Interviewer: The site on this GrpB family protein from Bacillaceae mixes oily side chains with acidic and basic ones, across a helical surface and nearby loops. A binder has to cover the nonpolar parts without stranding the charges away from water. Our candidate is a 71-residue minibinder.

The target sequence is: MKKKIEIVPYRTSWEEDFQTEKKTIDLLLQEKAAIYHIGSTSIPNMFAEPIIDMMIVVKSLKKFDEYSDVLLTLGYEQMGDQCNQDRRFFIKCDEKCSFHIQVYAEGNTAIERNIAFREYMIAHTDQAIEYIKLKKELVKNNPKSKEEYKRGRKEFIDDIDQKAGEWKK

The starting binder is: MSDYFSEYNYSEEVLIEYIPFLKLLIKHYISKFGITEEEINIDDFLEYFREKFGIPEEDLRLLLSVYYKMQ

Predicted complex (target, then binder):
């Protein structure tokens, strides 16, 4: 039985949860990687599922694979991404909130894209309001389908990514 | 009526959770019109968000009342 998708108002605890998890991961990786808070929980005043999206940037994914098991010790599970060899994806579900980790090697365009998305949405409050409106409409129309929720946001996200890329030039 | 806020209960406790949304709307409004928060005309604010974003005036008025009590 699938649960209803829960979109909640911004919580300042999301930044605290990110920083706590980042500190633990930094220690385990011996501070050899940059770690960013990305996605909707990183945007002040945004509505989001309570999922802390983290981006880890390493020099080489091949080298990272040699020590990635440290994340498993924290309760992460590595998820399959058979169509994208350019990233690694990990999920940890906590009773309070979930953590999602995306790992990229330096030079991957997804890095700047994820950072620019956050910065753009913070600077463009009309787009933040429209995104909240879109999220609430999508959940109202298909409250138990995560696949439809993700599909319904795709066009908006792609448009913002394009605008944010041009804006940062 | 829109479901922007919890329609089951308009208690202050529930509405307080939505204050970040109101803060976003205020930030947008003052930036767009080049005014200070103290210069906001409430009726104009409500009409603007109803017309531009479809946010019901009654719901937003309730949220504003909670926000100003907290000031």
């Amino acid at each position: 039985m699938k649960k209803k998708i829960e979109i909640v108002p911004y919580r300042t605890s999301w930044e605290e949860d990110f920083q706590t998890e980042k500190k633990t991961i930094d220690l385990l990786l011996q501070e050899k990687a940059a770690i960013y808070h990305i996605g909707s929980t990183s945007i002040p005043n945004m509505f989001a599922e309570p999922i802390i999206d983290m981006m880890i940037v390493v020099k080489s994914l091949k080298k990272f694979d040699e020590y990635s098991d440290v994340l498993l010790t924290l309760g992460y599970e590595q998820m399959g991404d058979q169509c994208n060899q350019d990233r690694r994806f990990f999920i940890k579900c906590d009773e309070k909130c979930s953590f999602h980790i995306q790992v990229y090697a330096e030079g991957n365009t997804a890095i700047e894209r994820n950072i620019a998305f956050r910065e753009y949405m913070i600077a463009h409050t009309d787009q933040a309001i429209e995104y909240i409106k879109l999220k609430k409409e999508l959940v109202k129309n298909n409250p138990k389908s995560k696949e439809e929720y993700k599909r319904g946001r795709k066009e908006f996200i792609d448009d913002i990514d394009q605008k944010a890329g041009e804006w940062k030039k | 009526m829109s479901d922007y806020f919890s329609e089951y209960n308009y208690s202050e406790e529930v509405l307080i959770e939505y204050i970040p949304f109101l803060k976003l709307l205020i930030k947008h409004y003052i930036s767009k019109f080049g005014i200070t928060e103290e210069e906001i005309n409430i009726d104009d604010f409500l009409e603007y968000f109803r017309e531009k974003f479809g946010i019901p005036e009654e719901d937003l008025r309730l949220l504003l009342s909670v926000y100003y009590k907290m000031q």

How do they meet?

Designer: The binder's first helix lies across the site, with help from F53 on its second helix and Y4 in its N-terminal loop. All structures and outcomes here are computed, and none has been checked by experiment.

Interviewer: The first trial makes the binder changes K27G and F53Y. What happens?

Designer: K27, in the first helix, hydrogen-bonds to the backbone of target I122 and rests against T125. F53 touches target D126, I129 and E130, with a backbone hydrogen bond to K133. The pair scores below the start. Glycine makes no lasting contact, and tyrosine keeps only I129 and E130. Either loss could matter, as could glycine's tendency to loosen a helix.

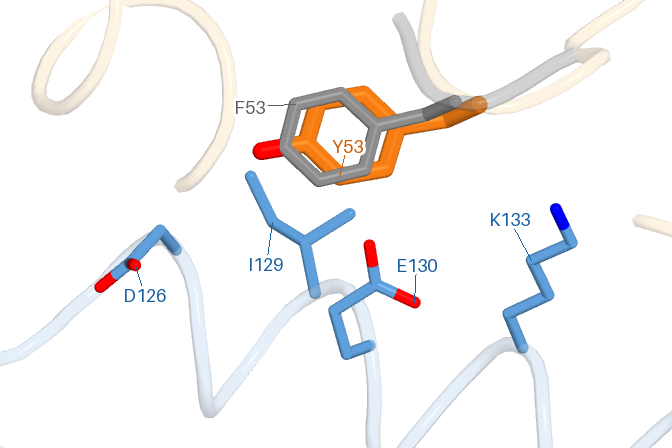
F53Y near target D126, I129, E130 and K133, with the old side chain gray, the new one orange and target residues blue. Dashes in these pictures mark polar contacts in a single prediction; the discussion ignores those that don't recur across predictions.

Interviewer: What about P20Q with L24V?

Designer: Both are in the first helix, P20 against target Y10 and N45, and L24 against T125, A128 and I129. The predicted loss is large. The binder shifts, putting Q20 on target P9 and V24 on N45, while binder Y18 loses its contacts. The original shapes probably help set the helix's position.

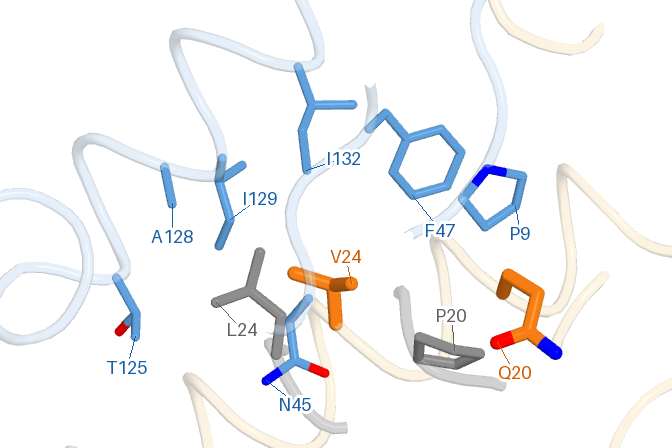
L24V and P20Q amid target P9, N45, F47, T125, A128, I129 and I132.

Interviewer: And F21M with K23A, on the same helix?

Designer: F21 sits against target F47 and I132, while K23 only grazes N45. This is predicted to diminish binding. Both replacements keep those contacts, and binder E7 gains a salt bridge to target K4, but binder K27 loses its hydrogen bond. Flexible methionine may fill the space less well than a ring, though the alanine could contribute.

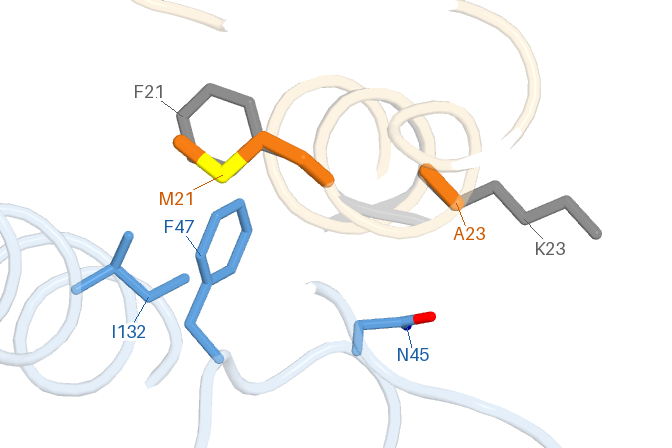
F21M and K23A beside target N45, F47 and I132.

Interviewer: How do K27T and F49K fare?

Designer: K27 engages target I122 and T125, and F49, in the second helix, brushes I129. The variant scores far below the start. T27 keeps only T125, K49 has no stable partner, and binder H28 loses its hydrogen bond to target T125. One possibility is that F49 supports the binder's own fold, where a charge would fit poorly.

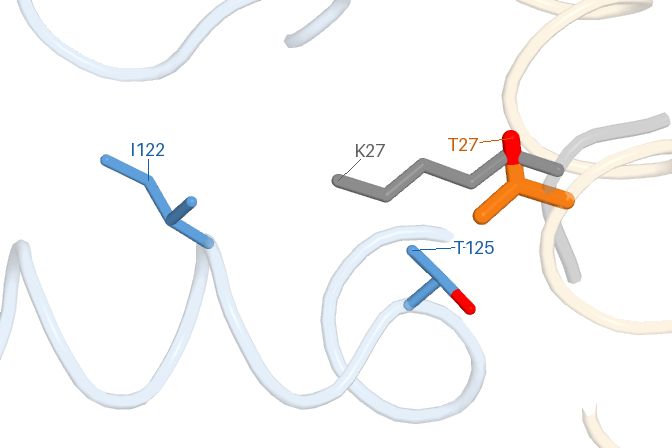
K27T with target I122 and T125.

Interviewer: What comes of Y4I and K27Q?

Designer: Y4 leans on target K136 and makes a backbone hydrogen bond to it, while K27 again starts on I122 and T125. The result is a predicted gain, and this becomes the running best. I4 retains just the backbone bond, and Q27 just the T125 contact. With nothing new formed, the contacts don't explain the gain, and neither change can take sole credit.

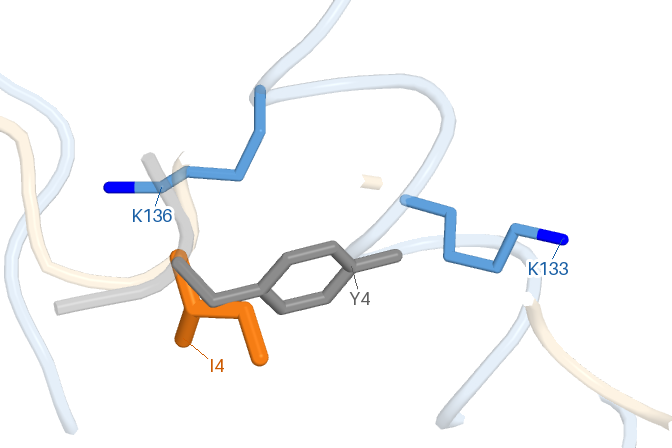
Y4I near target K133 and K136.

Interviewer: With those carried forward, what do D3Q and Q27N do?

Designer: D3, in the loop, skims target K136, and Q27 rests on T125. Together the changes are expected to reduce affinity. Q3 reaches target K140, but N27 leaves T125 for a faint touch on N45. Asparagine may be too short or less comfortable in a helix, and removing an acid near lysines may also cost something.

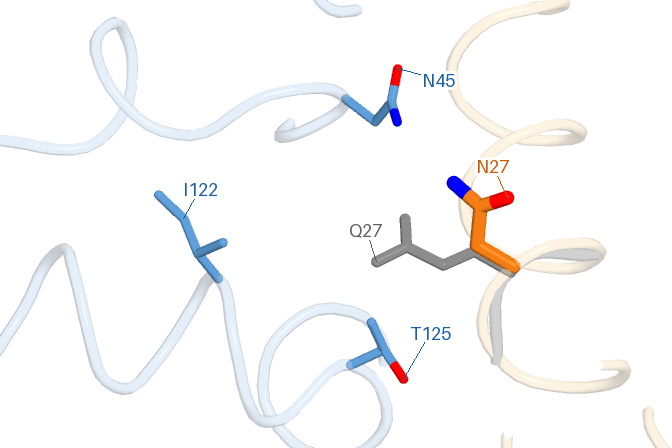
Q27N with target N45, I122 and T125.

Interviewer: Suppose the second helix takes F49I and F53E.

Designer: F49 lightly touches target I129, while F53 covers D126, I129, E130 and K133 in the running best. A large predicted loss follows. I49 makes no persistent contact. E53 forms a salt bridge with target K133 but sits near the like charge of E130, and binder H28 comes off target T125. Repulsion and lost nonpolar cover plausibly outweigh the bridge.

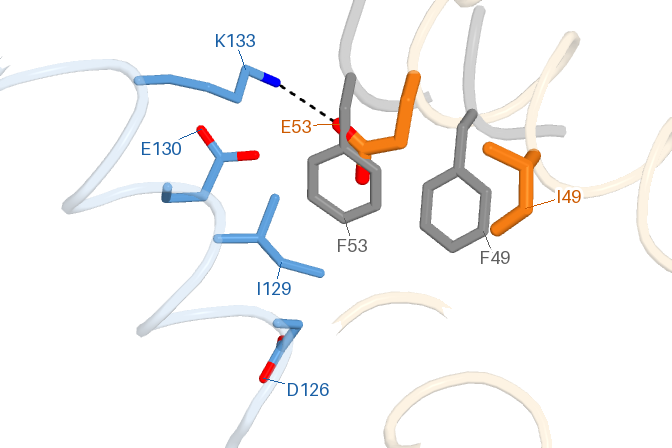
F53E and F49I facing target D126, I129, E130 and K133.

Interviewer: What about F21W and E57D?

Designer: F21 meets target F47 and I132, whereas E57, in the third helix, has no regular contact. This scores far below the running best. The binder cannot be placed reliably, so there are no new contacts to read. Tryptophan may be too bulky here, but it is not tested alone.

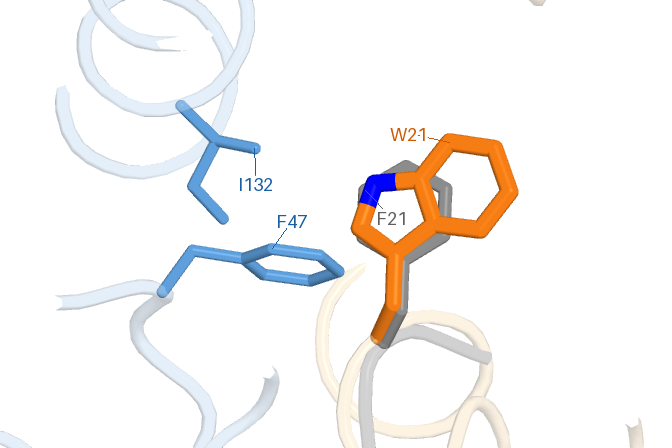
F21W beside target F47 and I132.

Interviewer: And Y18W with F21L?

Designer: Y18, in the first helix, lies on target P9 and F47, next to F21 on F47 and I132. The pair is predicted to diminish binding sharply. W18 trades P9 for target K136, L21 keeps only F47, and binder F53 no longer rests against target K133. Every replacement tried for F21 accompanies a loss, suggesting that phenylalanine's shape matters beyond its oiliness.

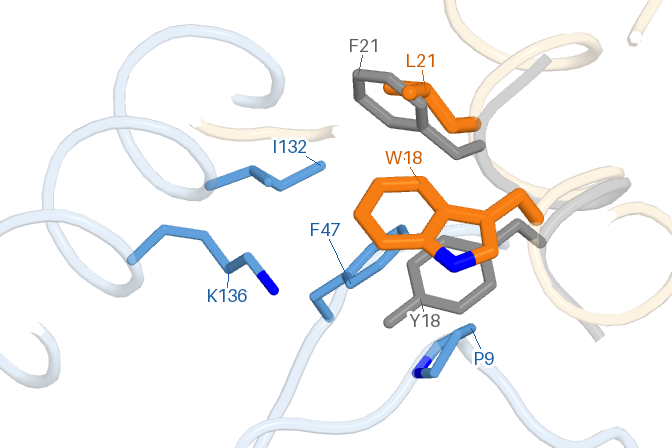
Y18W and F21L with target P9, F47, I132 and K136.

Interviewer: How does E17M with F53M turn out?

Designer: E17, in the first helix, just reaches target P9, and F53 spans its patch from D126 to K133. Affinity is expected to be greatly reduced. M17 only brushes target P9 and Y10. M53 touches I129 and K133 but loses D126, E130 and the backbone bond, and binder H28 stops leaning on target T125. A thin chain probably cannot replace the ring's broad face.

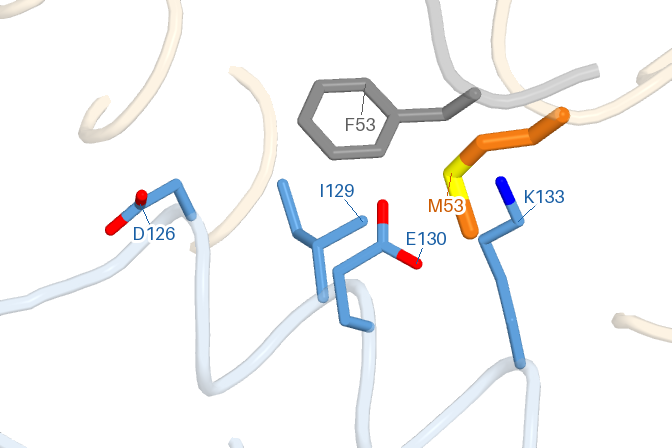
F53M against target D126, I129, E130 and K133.

Interviewer: What happens with E17I and L25Y?

Designer: E17 is at the fringe by target P9, and L25, further along the helix, presses on I129. The predicted loss is severe, with no dependable arrangement of the complex. Tyrosine could crowd the space around I129, although losing the glutamate may matter too.

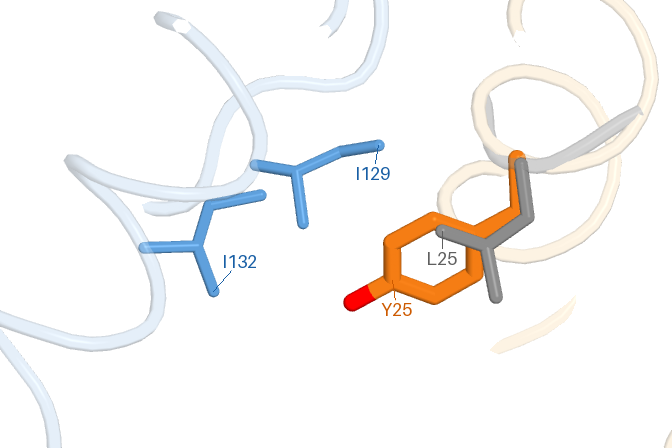
L25Y, laid onto the earlier design's pose, near target I129 and I132.

Interviewer: And E17D with F53R?

Designer: These replace the light touch on target P9 and the ring over D126, I129, E130 and K133. The design scores far below the running best, and its placement is uncertain. Arginine might seem suited to the target's acids, but it would also bring charge close to I129 and K133, which may be unfavorable.

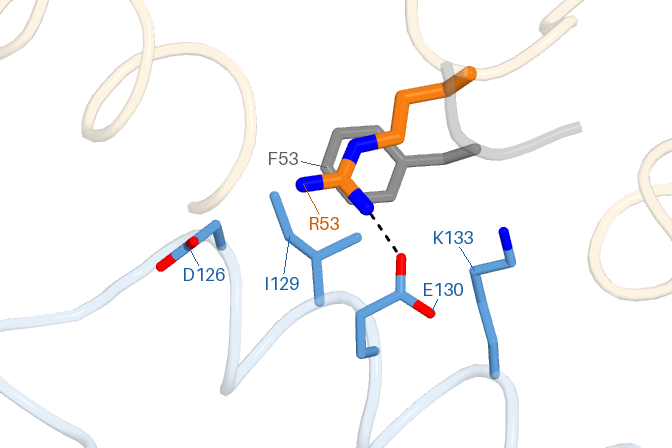
F53R with target D126, I129, E130 and K133.

Interviewer: What about the neighbors L24Q and L25F?

Designer: L24 covers target T125, A128 and I129, and L25 shares I129. Changing both is predicted to diminish binding greatly, and no trustworthy pose emerges. Glutamine would put a polar amide on a mostly nonpolar surface, while phenylalanine may need more room than leucine.

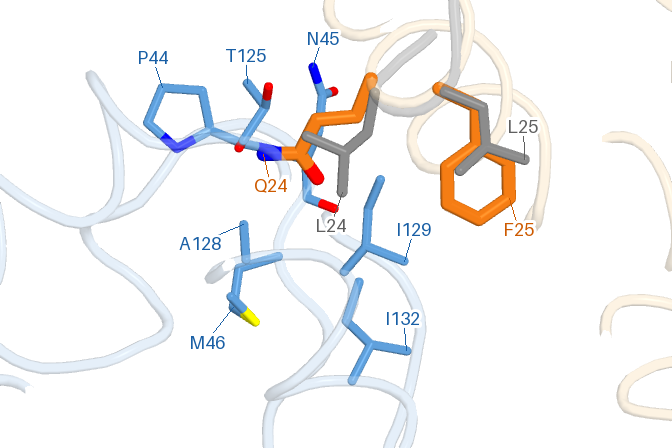
L24Q and L25F, laid onto the earlier design's pose, with target residues including N45, T125, A128 and I129.

Interviewer: How do E17V and P20T do?

Designer: E17 grazes target P9, and P20 nestles against Y10 and N45. They bring a large predicted loss, leaving the binding geometry unresolved. Both new residues branch close to the backbone, which helices tend to dislike, and proline's compact ring may suit those target loops.

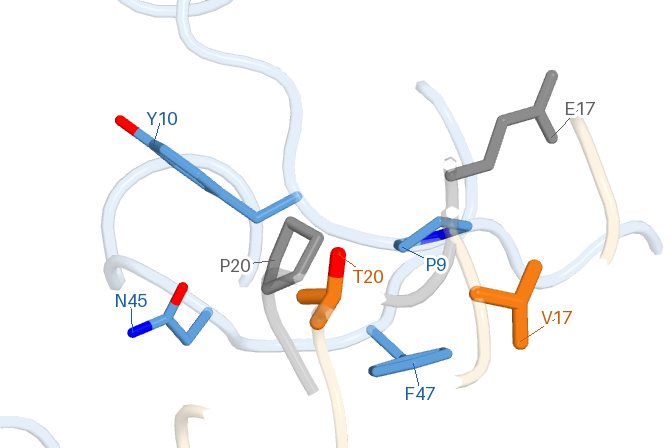
P20T and E17V near target P9, Y10, N45 and F47.

Interviewer: What follows from I4S and H28F?

Designer: I4 has the backbone bond to target K136. H28, in the first helix, contacts target T125, D126 and I129 and hydrogen-bonds to T125. This pair is expected to reduce affinity steeply, and the binder finds no convincing position. Serine could in principle keep a backbone bond, but phenylalanine's ring cannot replace histidine's hydrogen bond, making H28F the likelier cause.

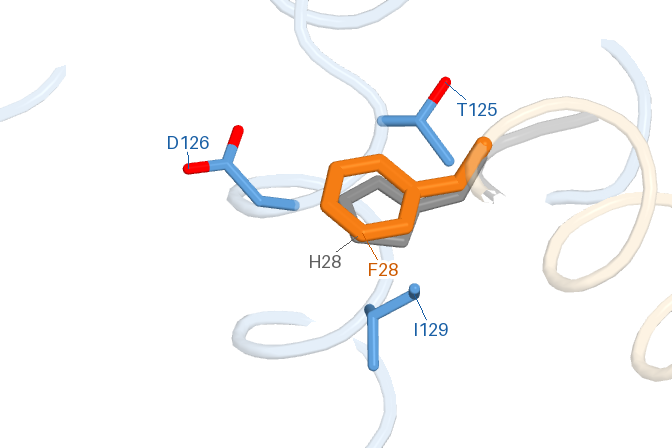
H28F beside target T125, D126 and I129.

Interviewer: And E17D with L24V?

Designer: Each shortens a side chain, the first near target P9 and the second on T125, A128 and I129. The variant scores far below the running best, without a reliable pose. Valine may lack leucine's reach, but both changes have appeared in other losing pairs, so their effects remain entangled.

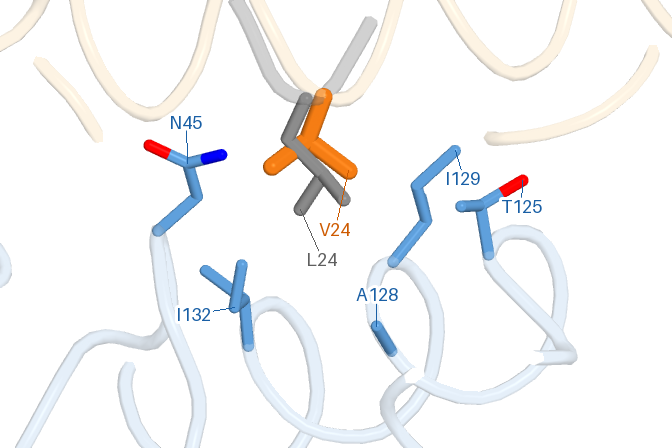
L24V among target N45, T125, A128, I129 and I132.

Interviewer: What do Q27N and F53A give?

Designer: Q27 touches target T125, and F53 lies across D126, I129, E130 and K133. There is a heavy predicted loss, and the complex is too uncertain to show contacts. Alanine removes the ring entirely, probably uncovering that patch, and asparagine may add to the cost.

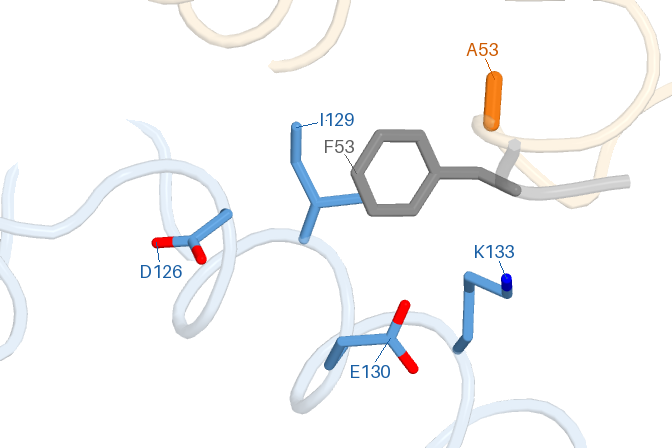
F53A facing target D126, I129, E130 and K133.

Interviewer: How about S2E and S6D?

Designer: Both serines are in the N-terminal loop, and neither holds a contact with the target. The pair is predicted to boost binding and becomes the running best. E2 forms a salt bridge with target K140, D6 forms one with K136, and binder M1 settles onto target I132 and K136. Complementary charges probably help anchor the loop, though the share of each change is unknown.

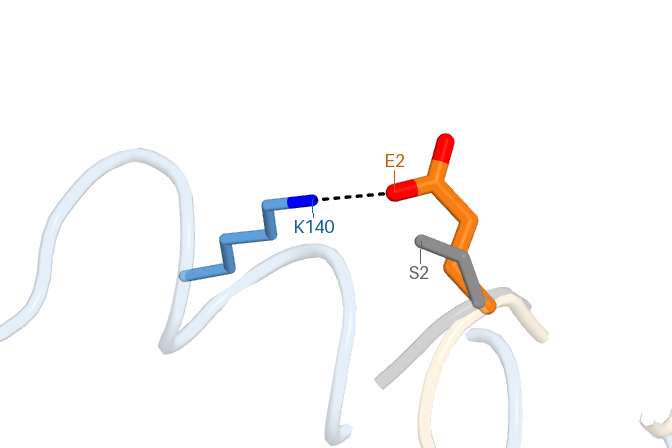
S2E with target K140.

Interviewer: Which design is best overall?

Designer: The one carrying S2E, Y4I, S6D and K27Q, which scores above the start and has a confidently predicted interface: MEDIFDEYNYSEEVLIEYIPFLKLLIQHYISKFGITEEEINIDDFLEYFREKFGIPEEDLRLLLSVYYKMQ

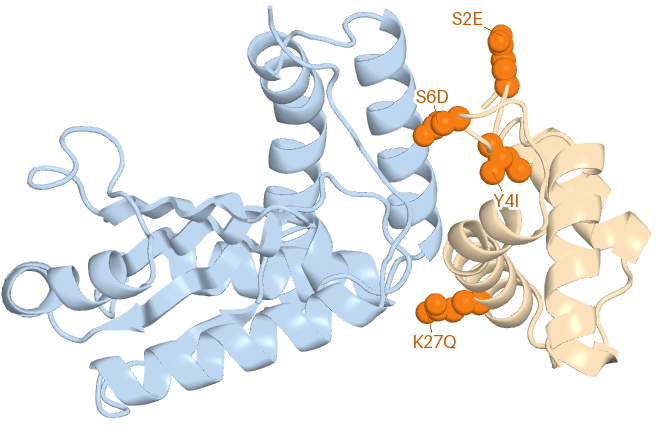
The whole final complex, with the target pale blue, the binder pale orange and side chains that differ from the start as orange spheres.

Interviewer: So what does this target want from a binder?

Designer: The predictions favor a closely fitted, largely nonpolar center. On the binder's first helix, that means aromatic Y18 on target P9 and F47, compact P20 on Y10 and N45, and F21 on F47 and I132. Binder leucines 24 and 25 cover target I129, H28 hydrogen-bonds to target T125, and F53 spreads its ring over the patch around I129. At the edge, they favor glutamine at binder position 27, a backbone bond from I4 to target K136, and acids at binder positions 2 and 6 facing target K140 and K136.

Because the changes come in pairs, lessons about single positions are inferences. Still, the predictions argue against resizing the central side chains, making them more polar, removing H28's hydrogen bond, or placing charge at binder positions 49 and 53.